# A nanobody interface on NADH-quinone oxidoreductase

Target, NADH-quinone oxidoreductase from Gammaproteobacteria (possibly a single domain): MVNNMTDLTAQEPAWQTRDHLDDPVIGELRNRFGPDAFTVQATRTGVPVVWIKREQLLEVGDFLKKLPKPYVMLFDLHGMDERLRTHREGLPAADFSVFYHLISIDRNRDIMLKVALAENDLHVPTFTKLFPNANWYERETWDLFGITFDGHPNLRRIMMPQTWKGHPLRKDLSGARYRILAV

Starting nanobody (VHH): QVQLQESGGGLVQAGDSLRLSCAASGRTSRLKSMGWFRQAPGKEREFVAASGSITLYADSVKGRFTISRNNAKNTVYLQMNSLKPEDTAVYYCVAGLRGFLFMLRNEEVYPYWGQGTQVTVSS

Computed backbone of the complex, before any changes:
Amino acid sequence: MVNNMTDLTAQEPAWQTRDHLDDPVIGELRNRFGPDAFTVQATRTGVPVVWIKREQLLEVGDFLKKLPKPYVMLFDLHGMDERLRTHREGLPAADFSVFYHLISIDRNRDIMLKVALAENDLHVPTFTKLFPNANWYERETWDLFGITFDGHPNLRRIMMPQTWKGHPLRKDLSGARYRILAV
Amino acid sequence: QVQLQESGGGLVQAGDSLRLSCAASGRTSRLKSMGWFRQAPGKEREFVAASGSITLYADSVKGRFTISRNNAKNTVYLQMNSLKPEDTAVYYCVAGLRGFLFMLRNEEVYPYWGQGTQVTVSS
């Protein structure tokens, strides 16, 4: 984020506080959605991580975007394989998750949202209506993790030429080696 | 679909050296960063080192550990010198799709994790 040499002195103290609970956004979320609506994950970075149910994702995203000092930037979005991460006590059960990194410029603060998904139920609503730049991140996530984004305007698979030629990933009973999904 | 396989862990004496390796396989062309986290019994996972747009180390390992990459082999290495009993942990290889400067210390930016390799340093 910051690319300046003066930031190298940011040997910030190890995250030893509860400031994921001290960040005003946590209180704002709890006031709007209830005190027990979300699991807040402790982190060593000081950025709050909030586990959102799939059904609440768009409402939470819209709320954050409409706060007086809003979270207006989607910095990153990706999938995660949760099955290989250990020591997940207190966190929602998840085989996979979708991670959303939002930034409020006016607050100079970040928030991370996570949606837990079961391996047999890999879908979330698209974030593109709230943050249009989610479009490319969601296509990438779908391609890498098989997580679908309900309502994505251009969720079309584009076959790369090397996929066409080089990998024995695609064979089916019809004998077709590859197909290109035109959109 | 990236798989990470760690190797090189084991039991050593304080002061010894050990070299960990992690080979990435699958759809590795999109990986922008690789690194290492570790977790000692009863403790939280902690960042050790990462190689992305820059190379970063946890303060506790600076000057003793060196991370390096062989991009042609999609392999990252952790050379661990002057080992201490406090370095005893399971070491996890991680890989990410972004090379962000400060975010490389944050475990949540790494979608891909290995199963871990045990390093034990006895007095």

The target site comprised a strand surface including F75 to D81, F99, H101 and K114, a helical patch including E140, D143, L144 and F145, and loops carrying R44, T45 and R85. All structures and binding effects came from computation rather than measurement.

Both chains are numbered sequentially, without an antibody numbering scheme. Each mutant carried one nanobody mutation and was compared with the parent sequence, the best design at that point.

## CDR3 against the strand surface

E108D was far inferior by the score, and the mutant had no reliable pose. Nanobody E108 had formed salt bridges with target R85 and K114, hydrogen-bonded to Q41 and, through backbone, to H78, and rested on F99. Aspartate keeps the charge but is one carbon shorter, probably too short to span these partners.

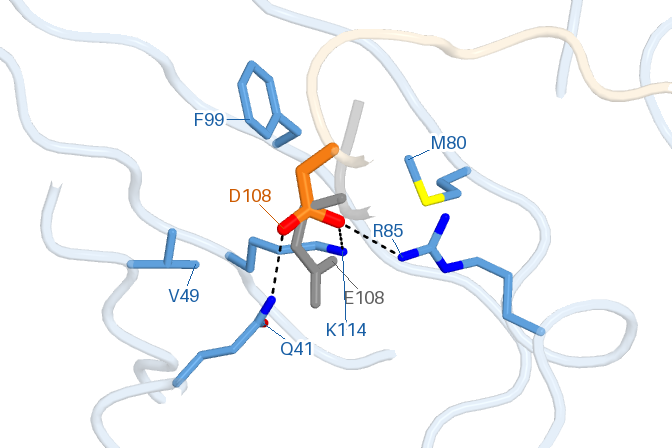
E108D near target Q41, R85, F99 and K114, with the old side chain gray, the new one orange and target residues blue. Dashes in these pictures mark polar contacts in a single prediction; the text counts only contacts that most of the models share.

P111R made the nanobody much less likely to bind, by the model. The proline had lain against target H78 and F145 and shared a backbone hydrogen bond with D81. No dependable pose emerged with arginine, whose long, charged side chain may not have fitted there.

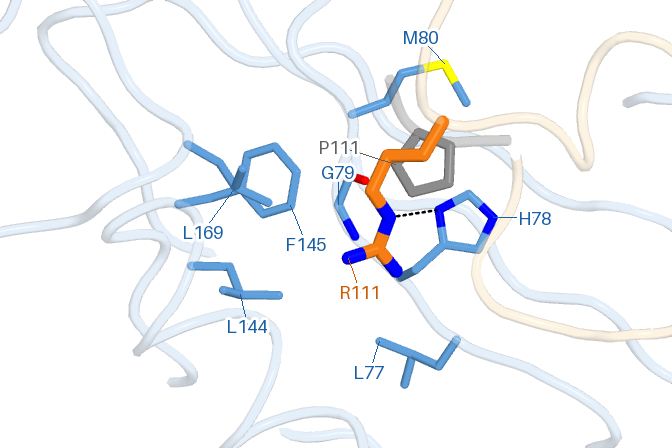
P111R beside target H78, G79, M80 and F145.

P111S was far superior by the score and became the parent sequence. Serine kept the backbone bond with target D81 and the contact with F145, and added hydrogen bonds to H78 and the G79 backbone. A small hydroxyl side chain appeared to suit this strand edge. The pose also shifted, and nanobody F100 lost contact with target D76.

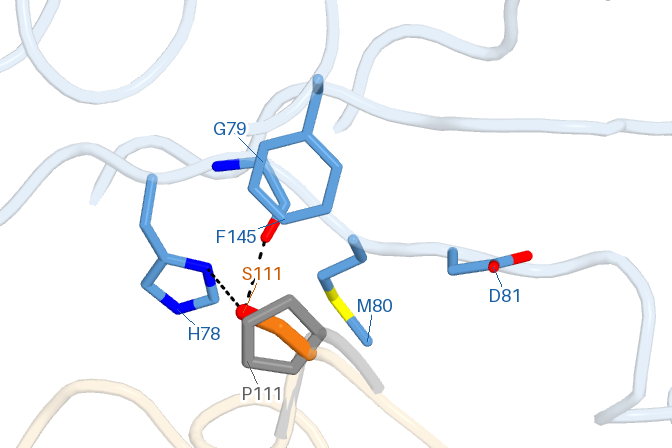
P111S with target H78, G79, D81 and F145.

## CDR1 at the helical patch

R30F was inferior by the score. Phenylalanine retained the arginine's packing on target L144 but could not form its salt bridge with D143, the likely source of the penalty.

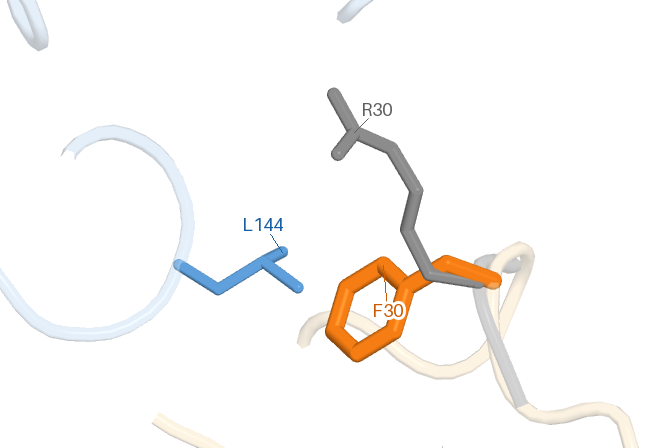
R30F near target L144, with the old binder laid onto the new pose.

## CDR3 between strand and helix

By the model, S111K was much less likely to bind, and its placement was uncertain. Lysine removed the hydroxyl that had bonded to target H78 and G79 and, like arginine, probably needed more room than was available.

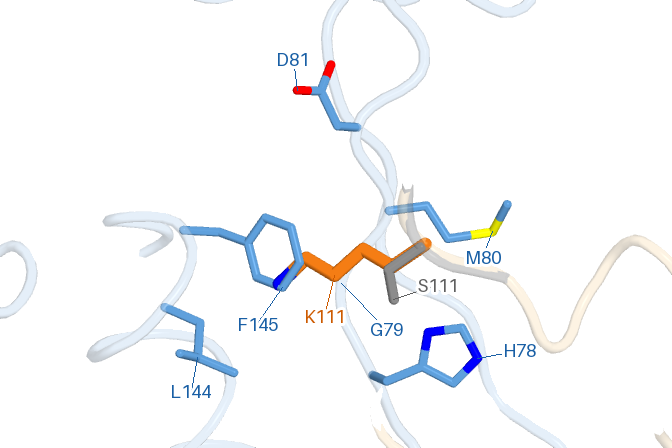
S111K laid onto the earlier pose, near target H78, G79, D81 and F145.

S111V also proved far inferior by the score, with no trustworthy pose. Valine is small, but its side chain cannot hydrogen-bond to target H78 or G79. Since nonpolar proline had been accommodated here, valine's branched shape may also have mattered.

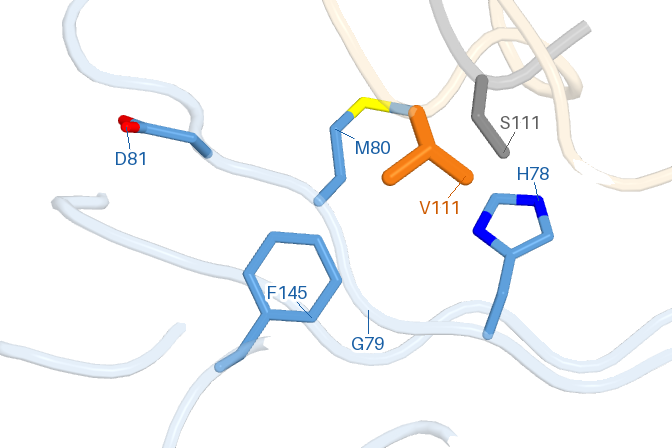
S111V beside target H78, G79, D81 and F145.

L97E left the nanobody far less likely to bind, by the model, and no convincing complex was found. The leucine had packed against target L144. Glutamate presumably placed a charge on that hydrophobic surface, in an already acidic region.

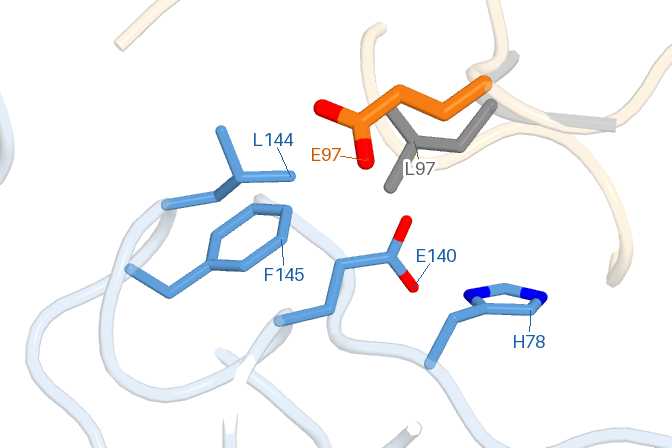
L97E laid onto the earlier pose, near target E140, L144 and F145.

The score rated L97G far inferior, again without a reliable pose. Glycine added no charge, which suggested that the leucine's packing on target L144 was valuable in itself, although extra loop flexibility could have contributed.

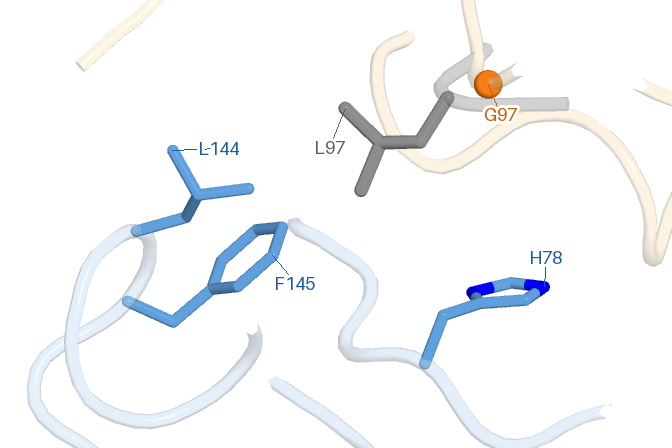
L97G laid onto the earlier pose, near target H78, L144 and F145.

## CDR3 near the target loops

N106Y was much less likely to bind, by the model. The asparagine had sat against target T45 and M112. The mutant could not be placed with confidence, perhaps because the aromatic ring was too bulky for that space.

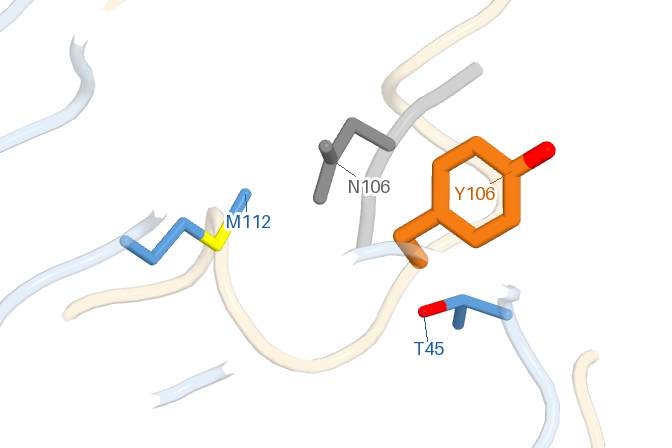
N106Y with target T45 and M112.

L104N was superior by the score and was carried forward. Neither leucine nor asparagine touched the target consistently, so direct contacts did not explain the gain. Elsewhere, nanobody N106 gained a hydrogen bond to target T45, and framework R45 came to rest on target H87, possibly through a subtle adjustment of the loop.

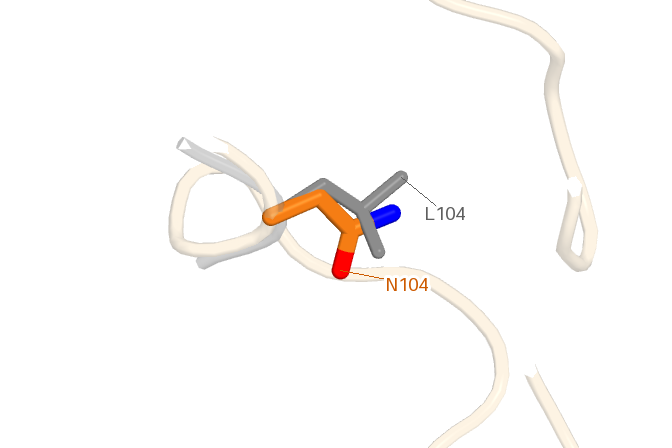
L104N, with no target residue close enough to be drawn.

With E107D, the design was far inferior by the score and lacked a dependable pose. The glutamate had formed a salt bridge with target R85. As at nanobody position 108, keeping the charge was insufficient, suggesting that reach mattered too.

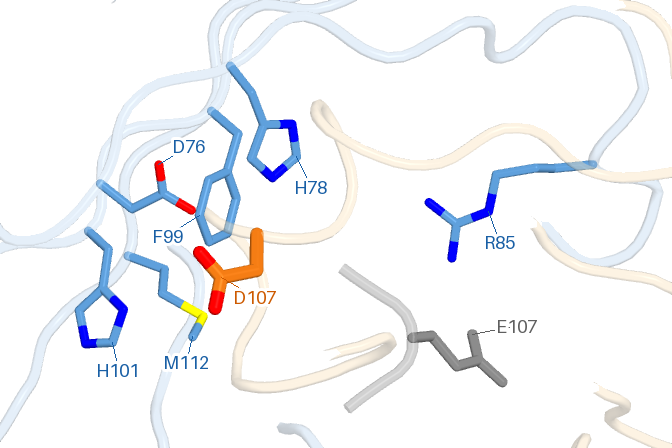
E107D laid onto the earlier pose, with target D76, H78, R85 and F99.

## CDR3 along the strand edge

S111Y was far less likely to bind, by the model, and its pose was unresolved. Serine had hydrogen-bonded to target H78, G79 and D81. Tyrosine also has a hydroxyl, but carries it beyond a large ring that probably crowded this close approach.

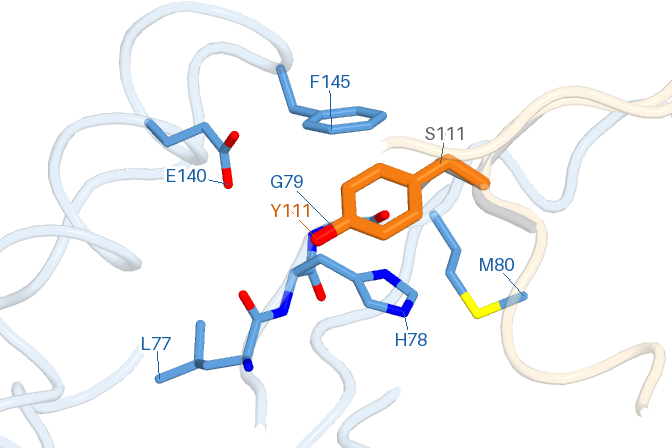
S111Y laid onto the earlier pose, near target H78, G79, M80 and F145.

Y110P came out far inferior by the score, with no credible placement. The tyrosine had only grazed target M80, so lost contact hardly explained the result. Proline restricts the backbone and removes its amide hydrogen, and may have distorted the loop between nanobody E108 and S111.

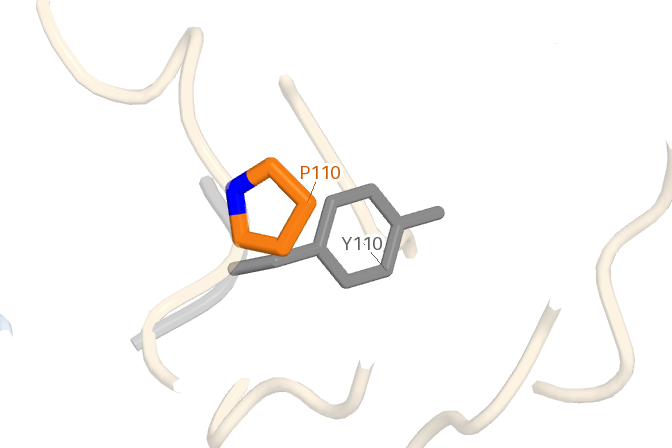
Y110P laid onto the earlier pose, with no target residue close enough to be drawn.

## CDR3 contacts with target T45 and the helical patch

N106E was less likely to bind, by the model. Like asparagine, glutamate packed on and hydrogen-bonded to target T45, but it touched T43 instead of M112 and the pose shifted. Together with N106Y, this suggested a preference for a compact side chain.

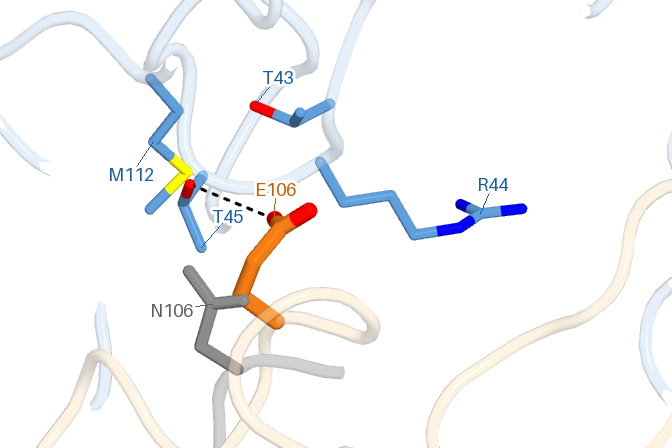
N106E with target T43, R44, T45 and M112.

By the score, R98Y was far inferior, and it yielded no reliable complex. The arginine had formed salt bridges with target D76 and E140, hydrogen-bonded to the L77 backbone and packed on D76 and Y137. Neutral tyrosine could offer packing but probably could not replace the charge pairing.

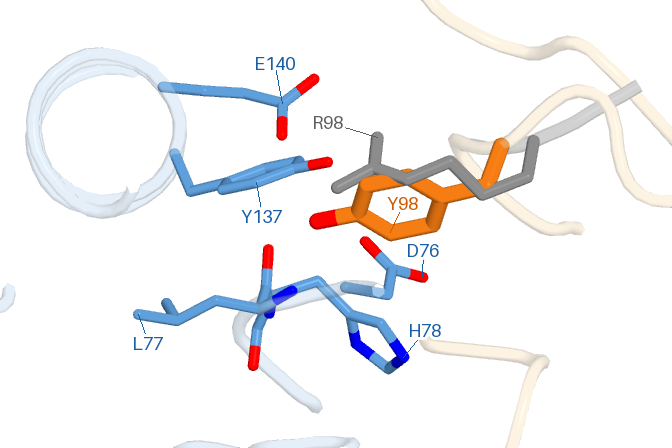
R98Y laid onto the earlier pose, near target D76, L77, Y137 and E140.

L97K was much less likely to bind, by the model, and could not be positioned reliably. With either charge and glycine all disfavored, the simplest inference was that this position needed a hydrophobic side chain against target L144.

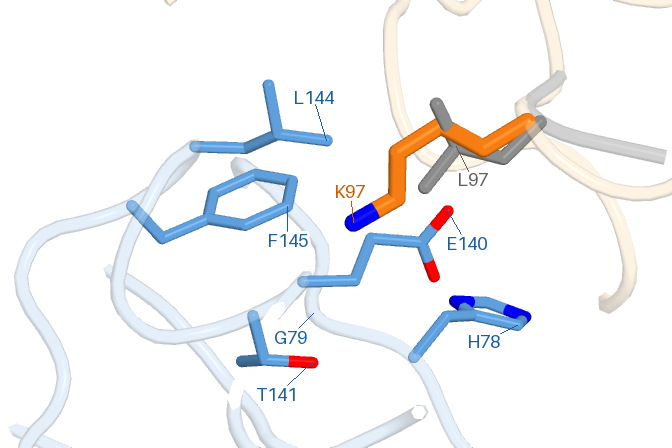
L97K laid onto the earlier pose, near target E140, L144 and F145.

## CDR3 over the strand face

V109Y was superior by the score and became the parent sequence. Valine had only brushed target H78, whereas tyrosine packed on D76, H78, F99, H101 and M112 and hydrogen-bonded to H101. The ring appeared to fill unused space, outweighing the loss of the hydrogen bond between nanobody S111 and target H78.

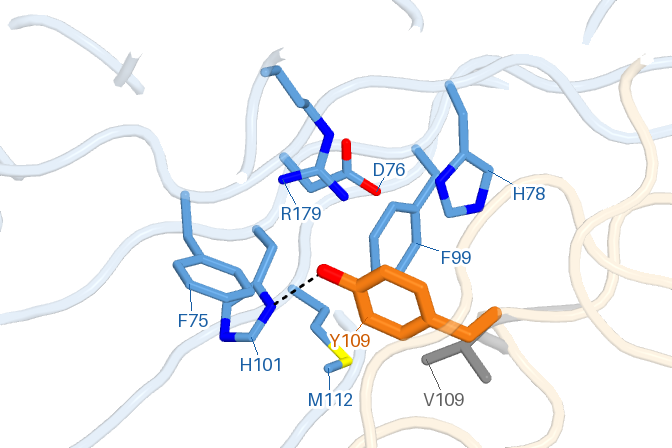
V109Y with target D76, H78, F99, H101 and M112.

## The margin of CDR1

K32D was about level with the parent sequence by the score and was not retained. Neither lysine nor aspartate made a persistent target contact, consistent with tolerance of the charge reversal. Nanobody Q1 gained a hydrogen bond to the target L144 backbone, while nanobody L97 lost contact with target F145.

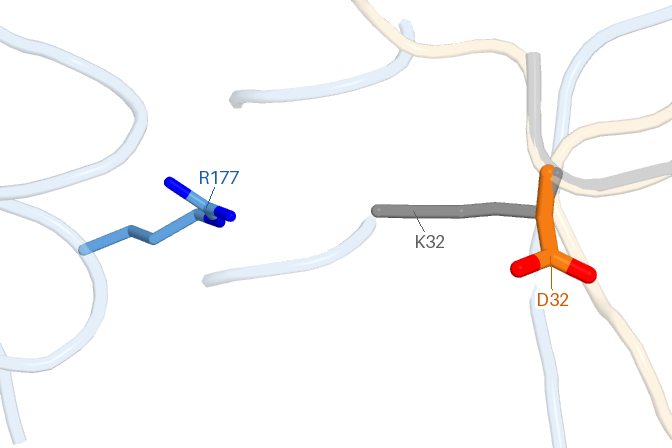
K32D with target R177.

## The assembled interface

The best design combined P111S, L104N and V109Y. It was far superior to the starting nanobody by the score, and its interface was predicted with confidence.

Final nanobody: QVQLQESGGGLVQAGDSLRLSCAASGRTSRLKSMGWFRQAPGKEREFVAASGSITLYADSVKGRFTISRNNAKNTVYLQMNSLKPEDTAVYYCVAGLRGFLFMNRNEEYYSYWGQGTQVTVSS

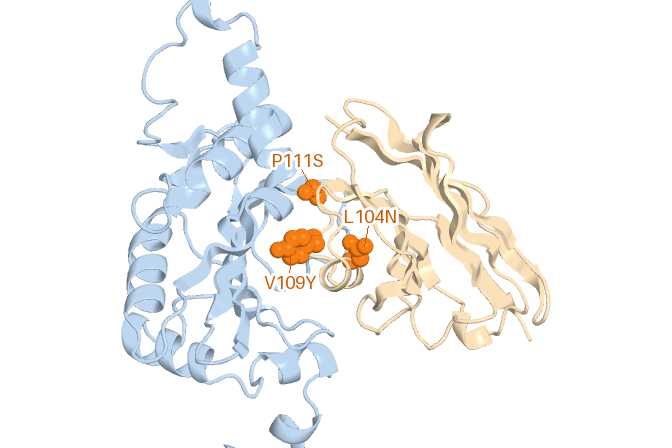
The final complex, with the target pale blue, the nanobody pale orange and side chains that differ from the start as orange spheres.

The predictions favored an interface carried mainly by CDR3, with charges matched in both sign and reach. Nanobody R98 paired with target D76 and E140, and R30 with D143. Glutamates at nanobody positions 107 and 108 engaged target R85, with E108 also reaching K114.

Side-chain size was favored selectively. Nanobody position 109 suited a tyrosine lying across target H78, F99 and H101, whereas position 111 suited a small serine against the G79 and D81 backbone. Position 97 called for a hydrophobic leucine on target L144 and F145, and position 106 for a compact asparagine by T45. Asparagine was also preferred to leucine at 104, for unclear reasons.

The predictions argued against shortening either glutamate, replacing R30 or R98 with an aromatic residue, and placing a charge or glycine at 97. They also disfavored larger residues at 106, proline at 110, and bulky or branched side chains at 111.